# Side-chain replacements in a minibinder against HoxL

The starting design was a 92-residue minibinder with four helices, and it had no reliably predicted position on its target, the hydrogenase expression/formation protein HoxL from Cupriavidus necator. All structures and binding changes described here were computed rather than measured.

Target sequence: MCIGIPMQVMAIEPGYAVCAGRGERRRVSSALVGDCQQGDWLLVFLDSARERIDALRAHEIDATLDMLQAALLGLDASEAQPRFELPSAMAREDLAVLSNSRDSSSY

Starting binder: SPKEHVLESLKEAVKFFMYPEDQEEAIEMIEEILEMIEREVEALGLSEEEAEEAFQSAFGFALLVMQGSPPEETRRAVRRFLRRLRRRKAHQ

Modelled complex:
Amino acid sequence: MCIGIPMQVMAIEPGYAVCAGRGERRRVSSALVGDCQQGDWLLVFLDSARERIDALRAHEIDATLDMLQAALLGLDASEAQPRFELPSAMAREDLAVLSNSRDSSSY
Amino acid sequence: SPKEHVLESLKEAVKFFMYPEDQEEAIEMIEEILEMIEREVEALGLSEEEAEEAFQSAFGFALLVMQGSPPEETRRAVRRFLRRLRRRKAHQ
């Protein structure tokens, strides 16, 4: 059992995409999404891309996952659940995460 | 209601993040979690604001469910949370 995460295509191989997202790098099957290119965002389950998504949608998904993660981490010690509207209210902070991914020195 | 609002949001998350064959089981566990919280909210006589806060905790438990945590481990985590909630209320 796994959840889908947004990952960005870094490189293309026949039938696969090397993707990065949420602190991970994966070589994923692109069979279900067809042609993709460097810079595309994919919704990835395990080692398979299931859907192509745009950057706005990817940021919305990441913000939701961040909220769920924060809620999980806070269950024992904190009452500080975020009181945000869904994703559009968090877009500015998501830009910092995106910039960090682009600045990676992992060539 | 706070319970129903949270349930609706979590059903959407399950539909979005999980394979279809896993969704029914995940939703059932989330419903059980919300029922456990609801019973405690009623037993403690929590205010509307306190109840909303308690139901918001289900977002954290839902991530456990969607990540495949065993149901009994998830129930233990919920019971631990509810015990802390009781203690906090007693100190008011």

Each mutant carried two replacements in the binder and was compared with the parent, meaning the best design up to that point.

## Mutant 1: M18F and G60V

M18F, in the loop after the binder's first helix, and G60V, in its third helix, left computed binding as poor as before. The first put an aromatic ring in place of a flexible side chain, and the second added a branched one where there had been none. Neither parent nor mutant had a dependable pose, so their contacts could not be compared, and the starting design remained the parent.

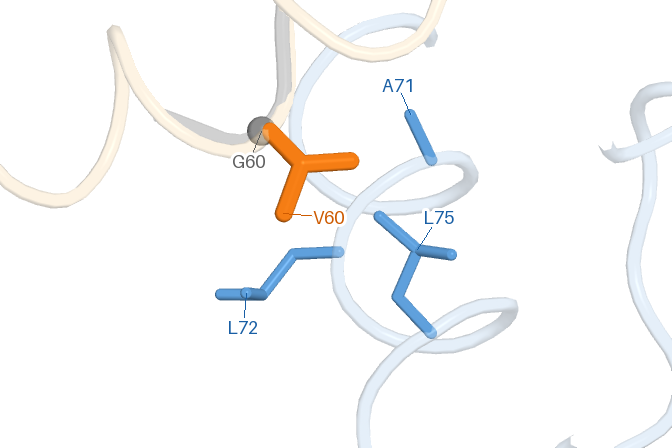
G60V near target A71, L72 and L75, with the old binder overlaid on the new pose, the old side chain in gray, the new one in orange and target residues in blue. Throughout, dashed lines are the polar contacts of just the one model drawn; a bond that most other predictions lack is treated as absent in the text.

## Mutant 2: G60F and F81M

Pairing G60F in the third helix with F81M in the fourth made no difference to predicted binding. One helix gained an aromatic ring while the other lost one, but the binder's placement stayed uncertain. Both replacements were dropped.

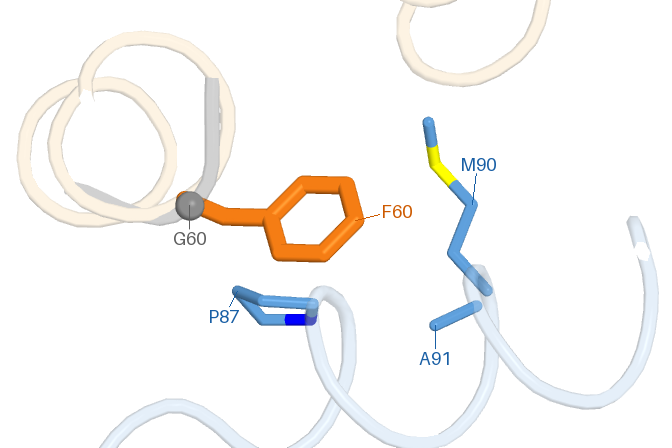
G60F with target P87, M90 and A91, the old binder superimposed on the new pose.

## Mutant 3: L63V and M66R

With L63V and M66R, both in the third helix, computed binding stayed just as low. Valine shortened one hydrophobic side chain, and arginine put a positive charge in place of another. No trustworthy interface emerged, and the parent was retained.

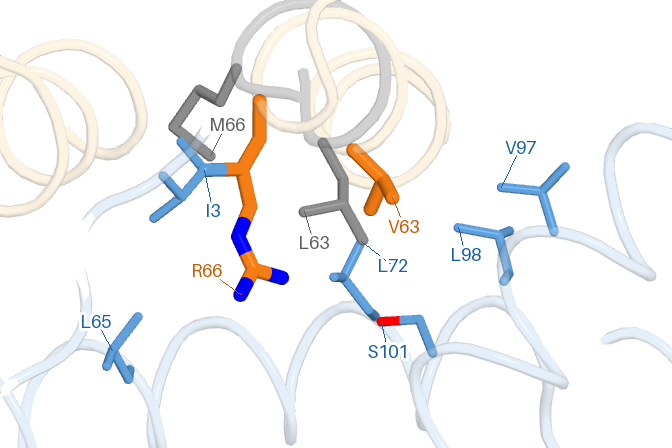
L63V and M66R in an overlay with target I3, L65, L72, V97, L98 and S101.

## Mutant 4: Y19K and R88H

Y19K in the loop and R88H in the fourth helix were predicted neither to stabilize nor to destabilize the complex. The loop gained a positive charge, while the binder's far end largely lost one. Docking was still unresolved, so the pair was set aside.

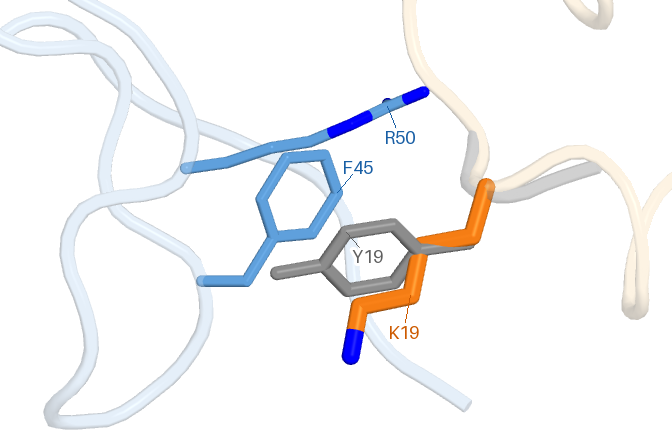
Y19K beside target F45 and R50, with the old binder overlaid on the new pose.

## Mutant 5: Y19E and F59V

Computed binding was equally poor after Y19E in the loop and F59V in the third helix. Two aromatic rings gave way to an acid and a small hydrophobic side chain. Neither charge at binder position 19 had now produced a credible pose, although that said little about what the position would prefer in a formed interface. The parent stayed the same.

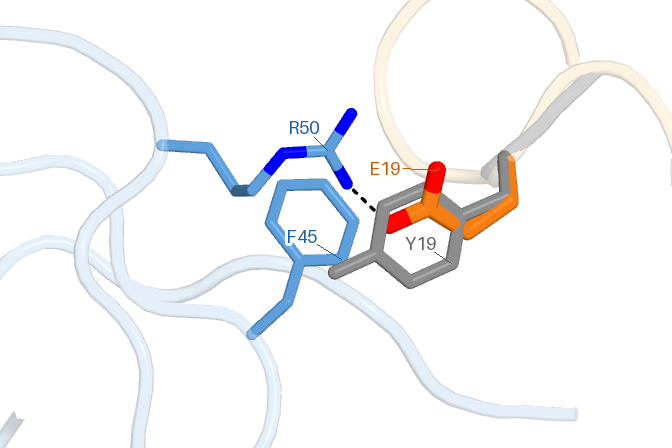
Y19E in an overlay with target F45 and R50.

## Mutant 6: F16M and L63Y

F16M in the first helix and L63Y in the third sent computed binding sharply up. The binder now had a well-defined pose. Its M16 rested against I61 and T64 on a target helix, while its Y63 lay against L68, Q69 and L72 farther along that helix and also reached I3, near the target's N terminus.

Methionine can bend into spaces that a rigid phenyl ring cannot, and tyrosine offers a broad face with a polar tip, which plausibly suited a patch of aliphatic residues beside a glutamine. Because the replacements came together, neither could be given the credit alone. This mutant became the parent.

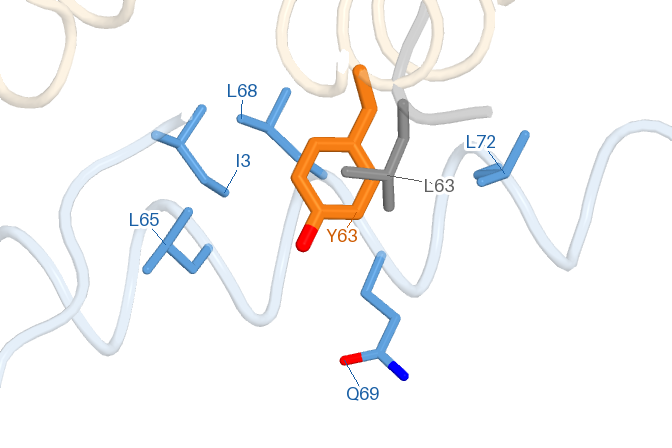
L63Y among target I3, L65, L68, Q69 and L72.

## Mutant 7: D22M and G68W

D22M in the second helix and G68W in the loop after the third were predicted to destabilize the complex greatly. In the parent, binder D22 lay against target M1, and binder G68 just grazed it. Both new side chains met target C2 instead. Binder M18 also lost target M1, and binder F17 lost its packing against target G4.

New contacts, including a salt bridge from binder E21 to target R50, did not compensate. The larger hydrophobic side chains may have disturbed the seating of the target's N terminus. Neither was kept.

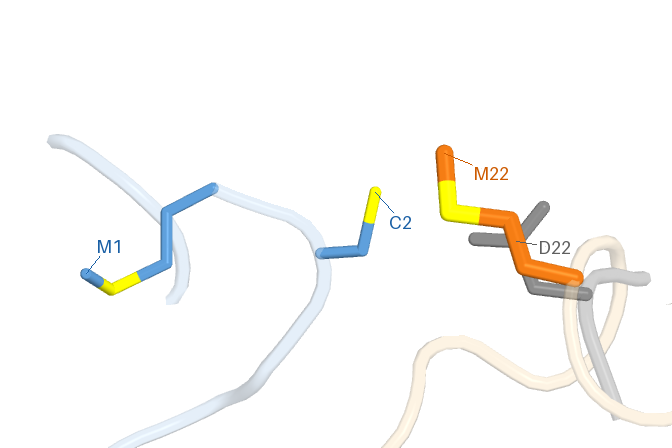
D22M next to target M1 and C2.

## Mutant 8: M18V and D22E

M18V in the loop and D22E in the second helix left computed binding about where it was. Binder M18 had packed against target M1, whereas valine only brushed target M1, C2, I3 and F45. Binder E22 kept the negative charge and the contact with target M1, and added a hydrogen bond to the backbone of target C2.

Elsewhere, binder R80 formed a salt bridge with target E79, while the first helix lost contacts with target E85 and L86. Gains and losses may have cancelled, and the parent was retained.

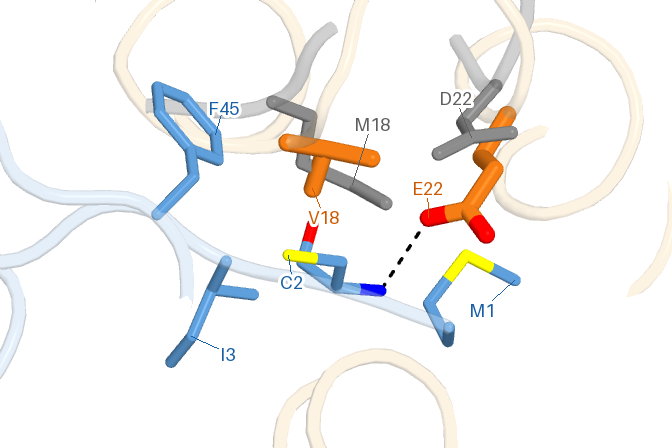
M18V and D22E with target M1, C2, I3 and F45.

## Mutant 9: D22L and F61I

After D22L in the second helix and F61I in the third, computed binding went far down. Binder position 61 still touched target L75 with its smaller side chain. Leucine at position 22, like methionine before it, exchanged target M1 for C2, and binder F17 again lost its packing against target G4.

The recurrence suggested that a hydrophobic residue suits binder position 22 poorly, perhaps because it cannot hydrogen-bond with the nearby target backbone or with water. Each case included a second replacement, however, so this remained an inference. The mutant was discarded.

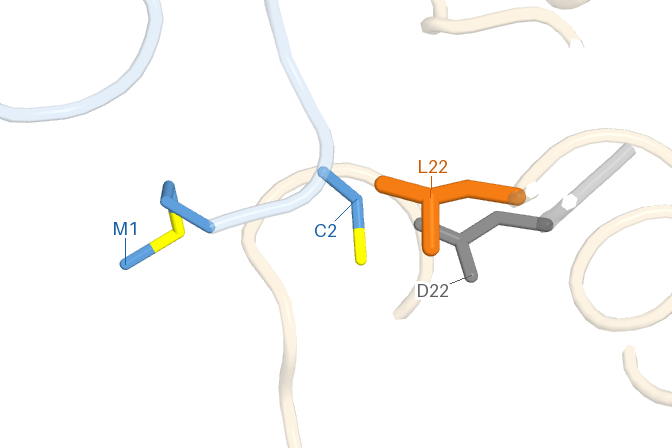
D22L beside target M1 and C2.

## Mutant 10: H5S and F59L

H5S in the first helix and F59L in the third had little effect on the predicted stability of the complex. Serine lost the histidine's hydrogen bond to target E85. Binder F59 had pressed against target M67, L68 and F84, while leucine only skimmed target L68 and A71.

Either those contacts were dispensable or new ones offset them, such as a backbone hydrogen bond between binder G68 and target M1. The parent was unchanged.

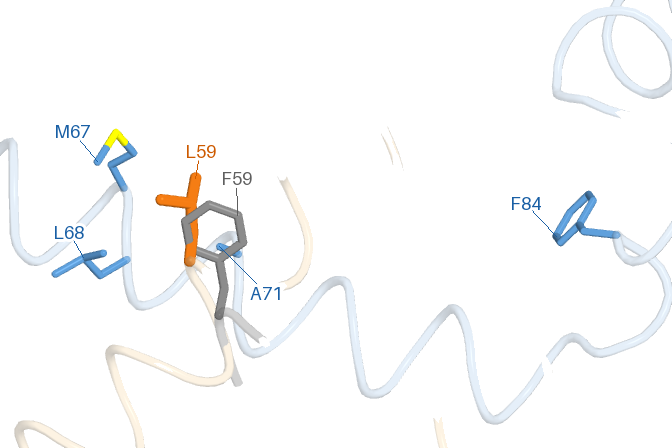
F59L with target M67, L68, A71 and F84.

## Mutant 11: M16F and G60I

M16F, which restored the first helix's original residue, and G60I in the third helix drove computed binding steeply down. The binder no longer had a reliable pose. In the parent, its M16 had fitted against target I61 and T64, and its G60 had lightly touched target L68, A71, L72 and L75.

Phenylalanine may have fitted poorly at the first site, isoleucine may have crowded the second, or both. Binder Y63 was still present and was not enough to hold the pose. Neither replacement was carried forward.

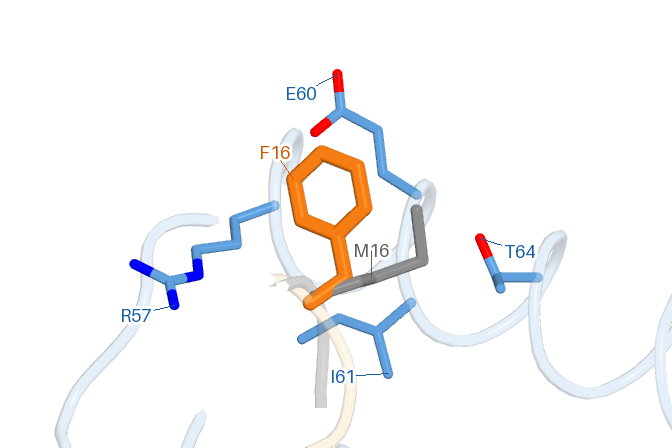
M16F in an overlay with target R57, E60, I61 and T64.

## Mutant 12: E53F and Q56W

Two aromatic replacements in the third helix, E53F and Q56W, were predicted to destabilize the complex. Binder position 53 had no consistent target contact before or after. Binder Q56 had lain against target R83 and F84 and hydrogen-bonded to the latter's backbone, and tryptophan kept none of this. The first helix also lost contacts with target E85 and L86. The added hydrophobic surface apparently found no partner, and the parent stood.

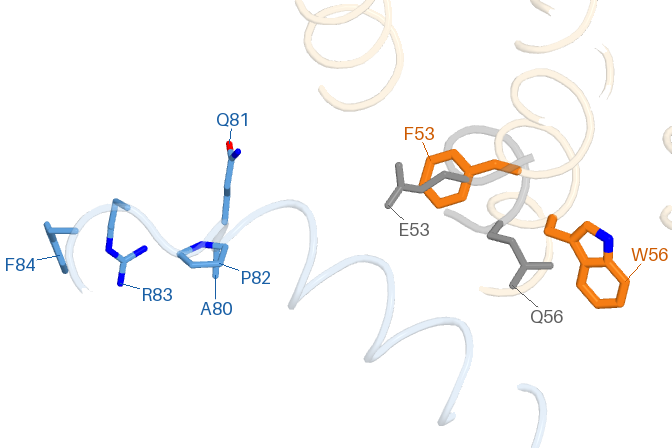
Q56W and E53F with target A80, Q81, P82, R83 and F84.

## Mutant 13: F17L and F81Y

With F17L in the first helix and F81Y in the fourth, computed binding went up. Binder F17 had touched target I3, G4, I61, T64, L65 and L68. Leucine packed only against target I3 and L65, but preserved the backbone hydrogen bond with target G4. Binder Y81 just reached target L75, where phenylalanine had made no lasting contact, and binder M16 gained target R57.

The smaller leucine may have sat more comfortably between the target's N terminus and its helix, though its effect could not be separated from the tyrosine's. Both replacements passed into the new parent.

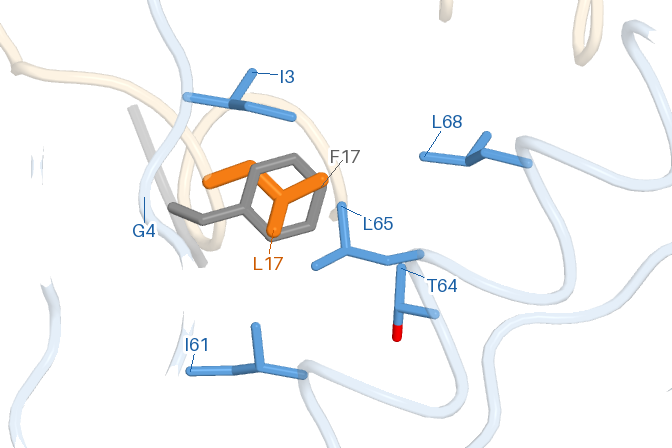
F17L among target I3, G4, I61, T64, L65 and L68.

## Mutant 14: L17V and M18V

L17V and M18V, where the first helix runs into the loop, scarcely moved computed binding. Binder V17 still met target I3 and L65 and kept the backbone hydrogen bond with target G4, while binder V18 still met target M1. Both positions thus seemed to tolerate a shorter aliphatic side chain. The parent kept L17 and M18.

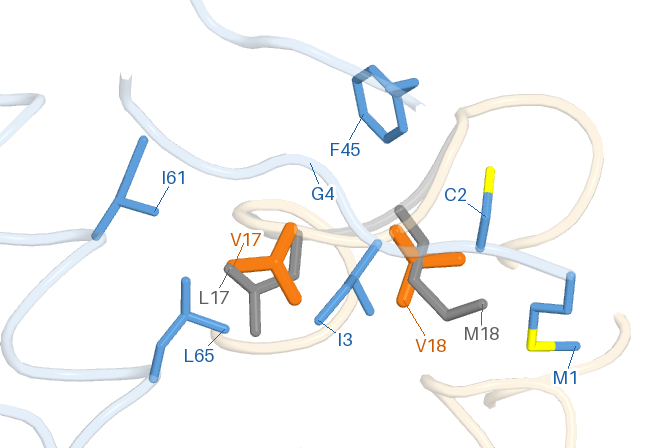
L17V and M18V with target M1, C2, I3, G4, F45, I61 and L65.

## Mutant 15: H5R and L64M

H5R in the first helix and L64M in the third gave a complex predicted to be about as stable as the parent's. Arginine lost the histidine's marginal contact with target E85, and methionine took over the leucine's packing against target L72. Binder position 5 again appeared to matter little, while position 64 accepted a hydrophobic residue of similar size. Neither change was adopted.

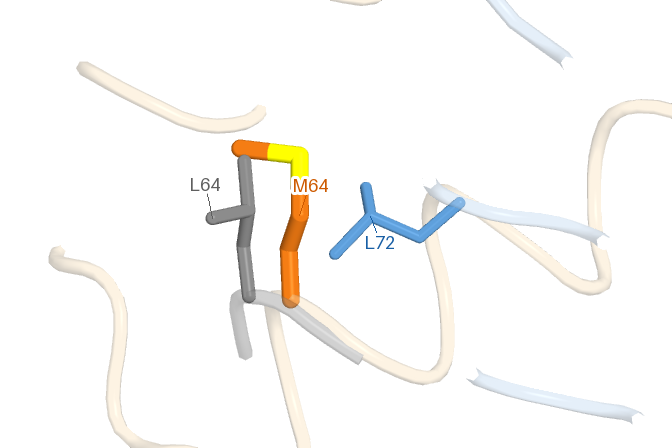
L64M against target L72.

## Mutant 16: S9F and G60A

S9F in the first helix and G60A in the third left computed binding essentially level. Binder S9 had touched target L86, whereas phenylalanine reached target M67, D94, L95 and L98. Alanine turned glycine's glancing contacts with target A71, L72 and L75 into firmer packing, so there seemed to be room for a methyl group.

Meanwhile, binder E52 lost its salt bridge to target R83, and binder Q56 its hydrogen bond to target F84. The extra packing brought no net predicted benefit, and the parent was retained.

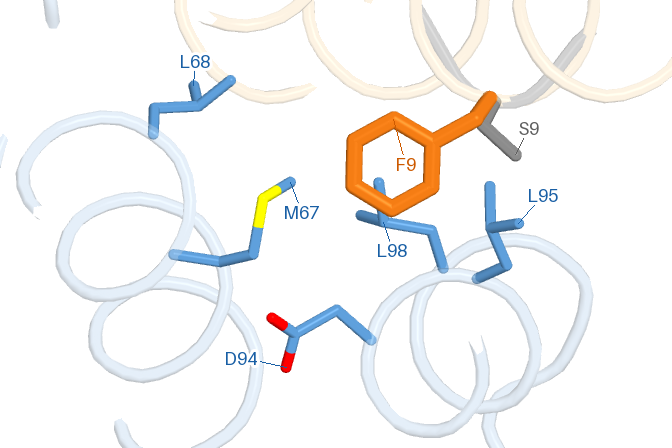
S9F in an overlay with target M67, L68, D94, L95 and L98.

## Mutant 17: A13I and Y19L

A13I in the first helix and Y19L in the loop were predicted to stabilize the complex slightly. Binder A13 had hardly reached target T64 and L86, while isoleucine settled against target T64 and L68. Binder L19 kept the tyrosine's contacts with target F45 and R50 but gave up target C2.

The fourth helix gained packing against target L75 and E79, as the third lost contacts with target R83 and F84. Isoleucine may have filled a gap along the target helix, but the small gain belonged to the pair. This mutant became the parent.

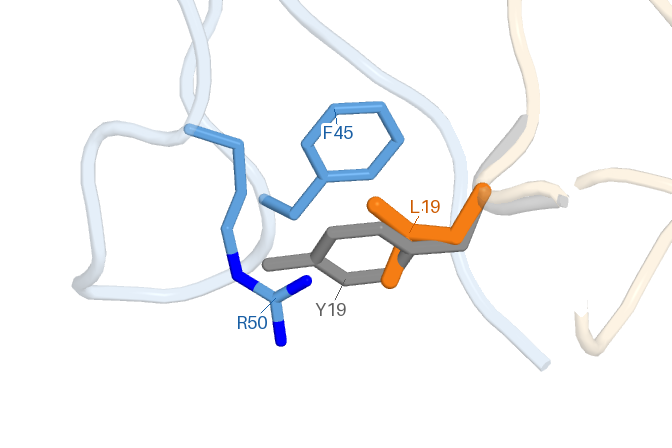
Y19L beside target F45 and R50, the old binder superimposed on the new pose.

## Mutant 18: D22Q and R80T

Following D22Q in the second helix and R80T in the fourth, computed binding held roughly steady. Glutamine kept the contact with target M1 and, like glutamate earlier, hydrogen-bonded to the backbone of target C2. Binder position 80 had no persistent target contact with either side chain. Since glutamine is neutral, polarity seemed to matter more than charge at binder position 22. The parent was kept.

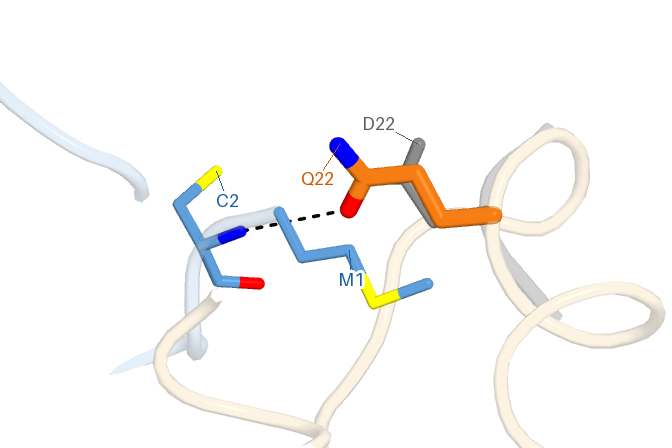
D22Q next to target M1 and C2.

## The resulting design

The best design overall was mutant 17, whose computed binding was far above that of the start. It carried F16M and L63Y, then F17L and F81Y, and finally A13I and Y19L, and its interface was predicted with confidence.

Final binder: SPKEHVLESLKEIVKMLMLPEDQEEAIEMIEEILEMIEREVEALGLSEEEAEEAFQSAFGFAYLVMQGSPPEETRRAVRRYLRRLRRRKAHQ

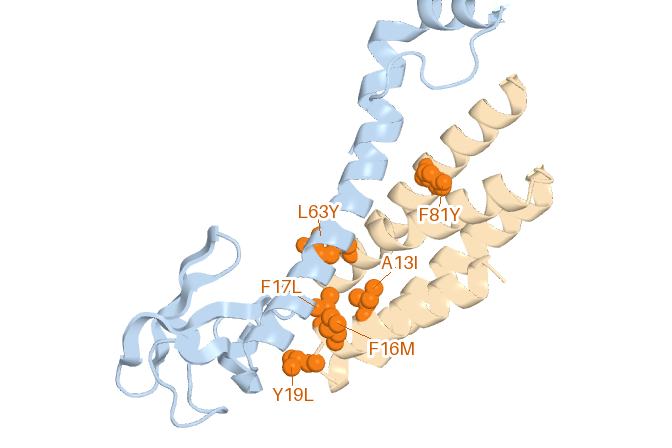
The whole final complex, with the target in pale blue, the binder in pale orange and the side chains that differ from the start as orange spheres.

## What HoxL wants from a binder

The predictions favored a mostly hydrophobic face covering the target helix from I61 to L75, together with the target's N terminus. Binder M16 and Y63 arrived together with the largest gain, placing a flexible side chain against target I61 and T64 and an aromatic one across target I3, L68, Q69 and L72. Around them, the favored design had isoleucine at binder position 13 and leucine at 17, where valine also served and the backbone paired with target G4. Binder F59, F61, L64, M66 and Y81 extended the packing along the target helix, and binder R84 met target E79.

Near the target's N terminus, the predictions accepted methionine or valine at binder position 18 and favored a polar residue at 22, whether aspartate, glutamate or glutamine. Binder L19 covered target F45 and R50 nearby.

The changes to avoid were all seen in pairs, so individual blame was uncertain. Computed binding fell with a hydrophobic residue at binder position 22 alongside G68W or F61I, with phenylalanine at 16 alongside isoleucine at 60, and with aromatics at 53 and 56. Glycine or alanine was the safer choice at binder position 60. Throughout, added bulk and added contacts were unreliable guides to predicted binding, which seemed to depend more on how well each side chain fitted its site.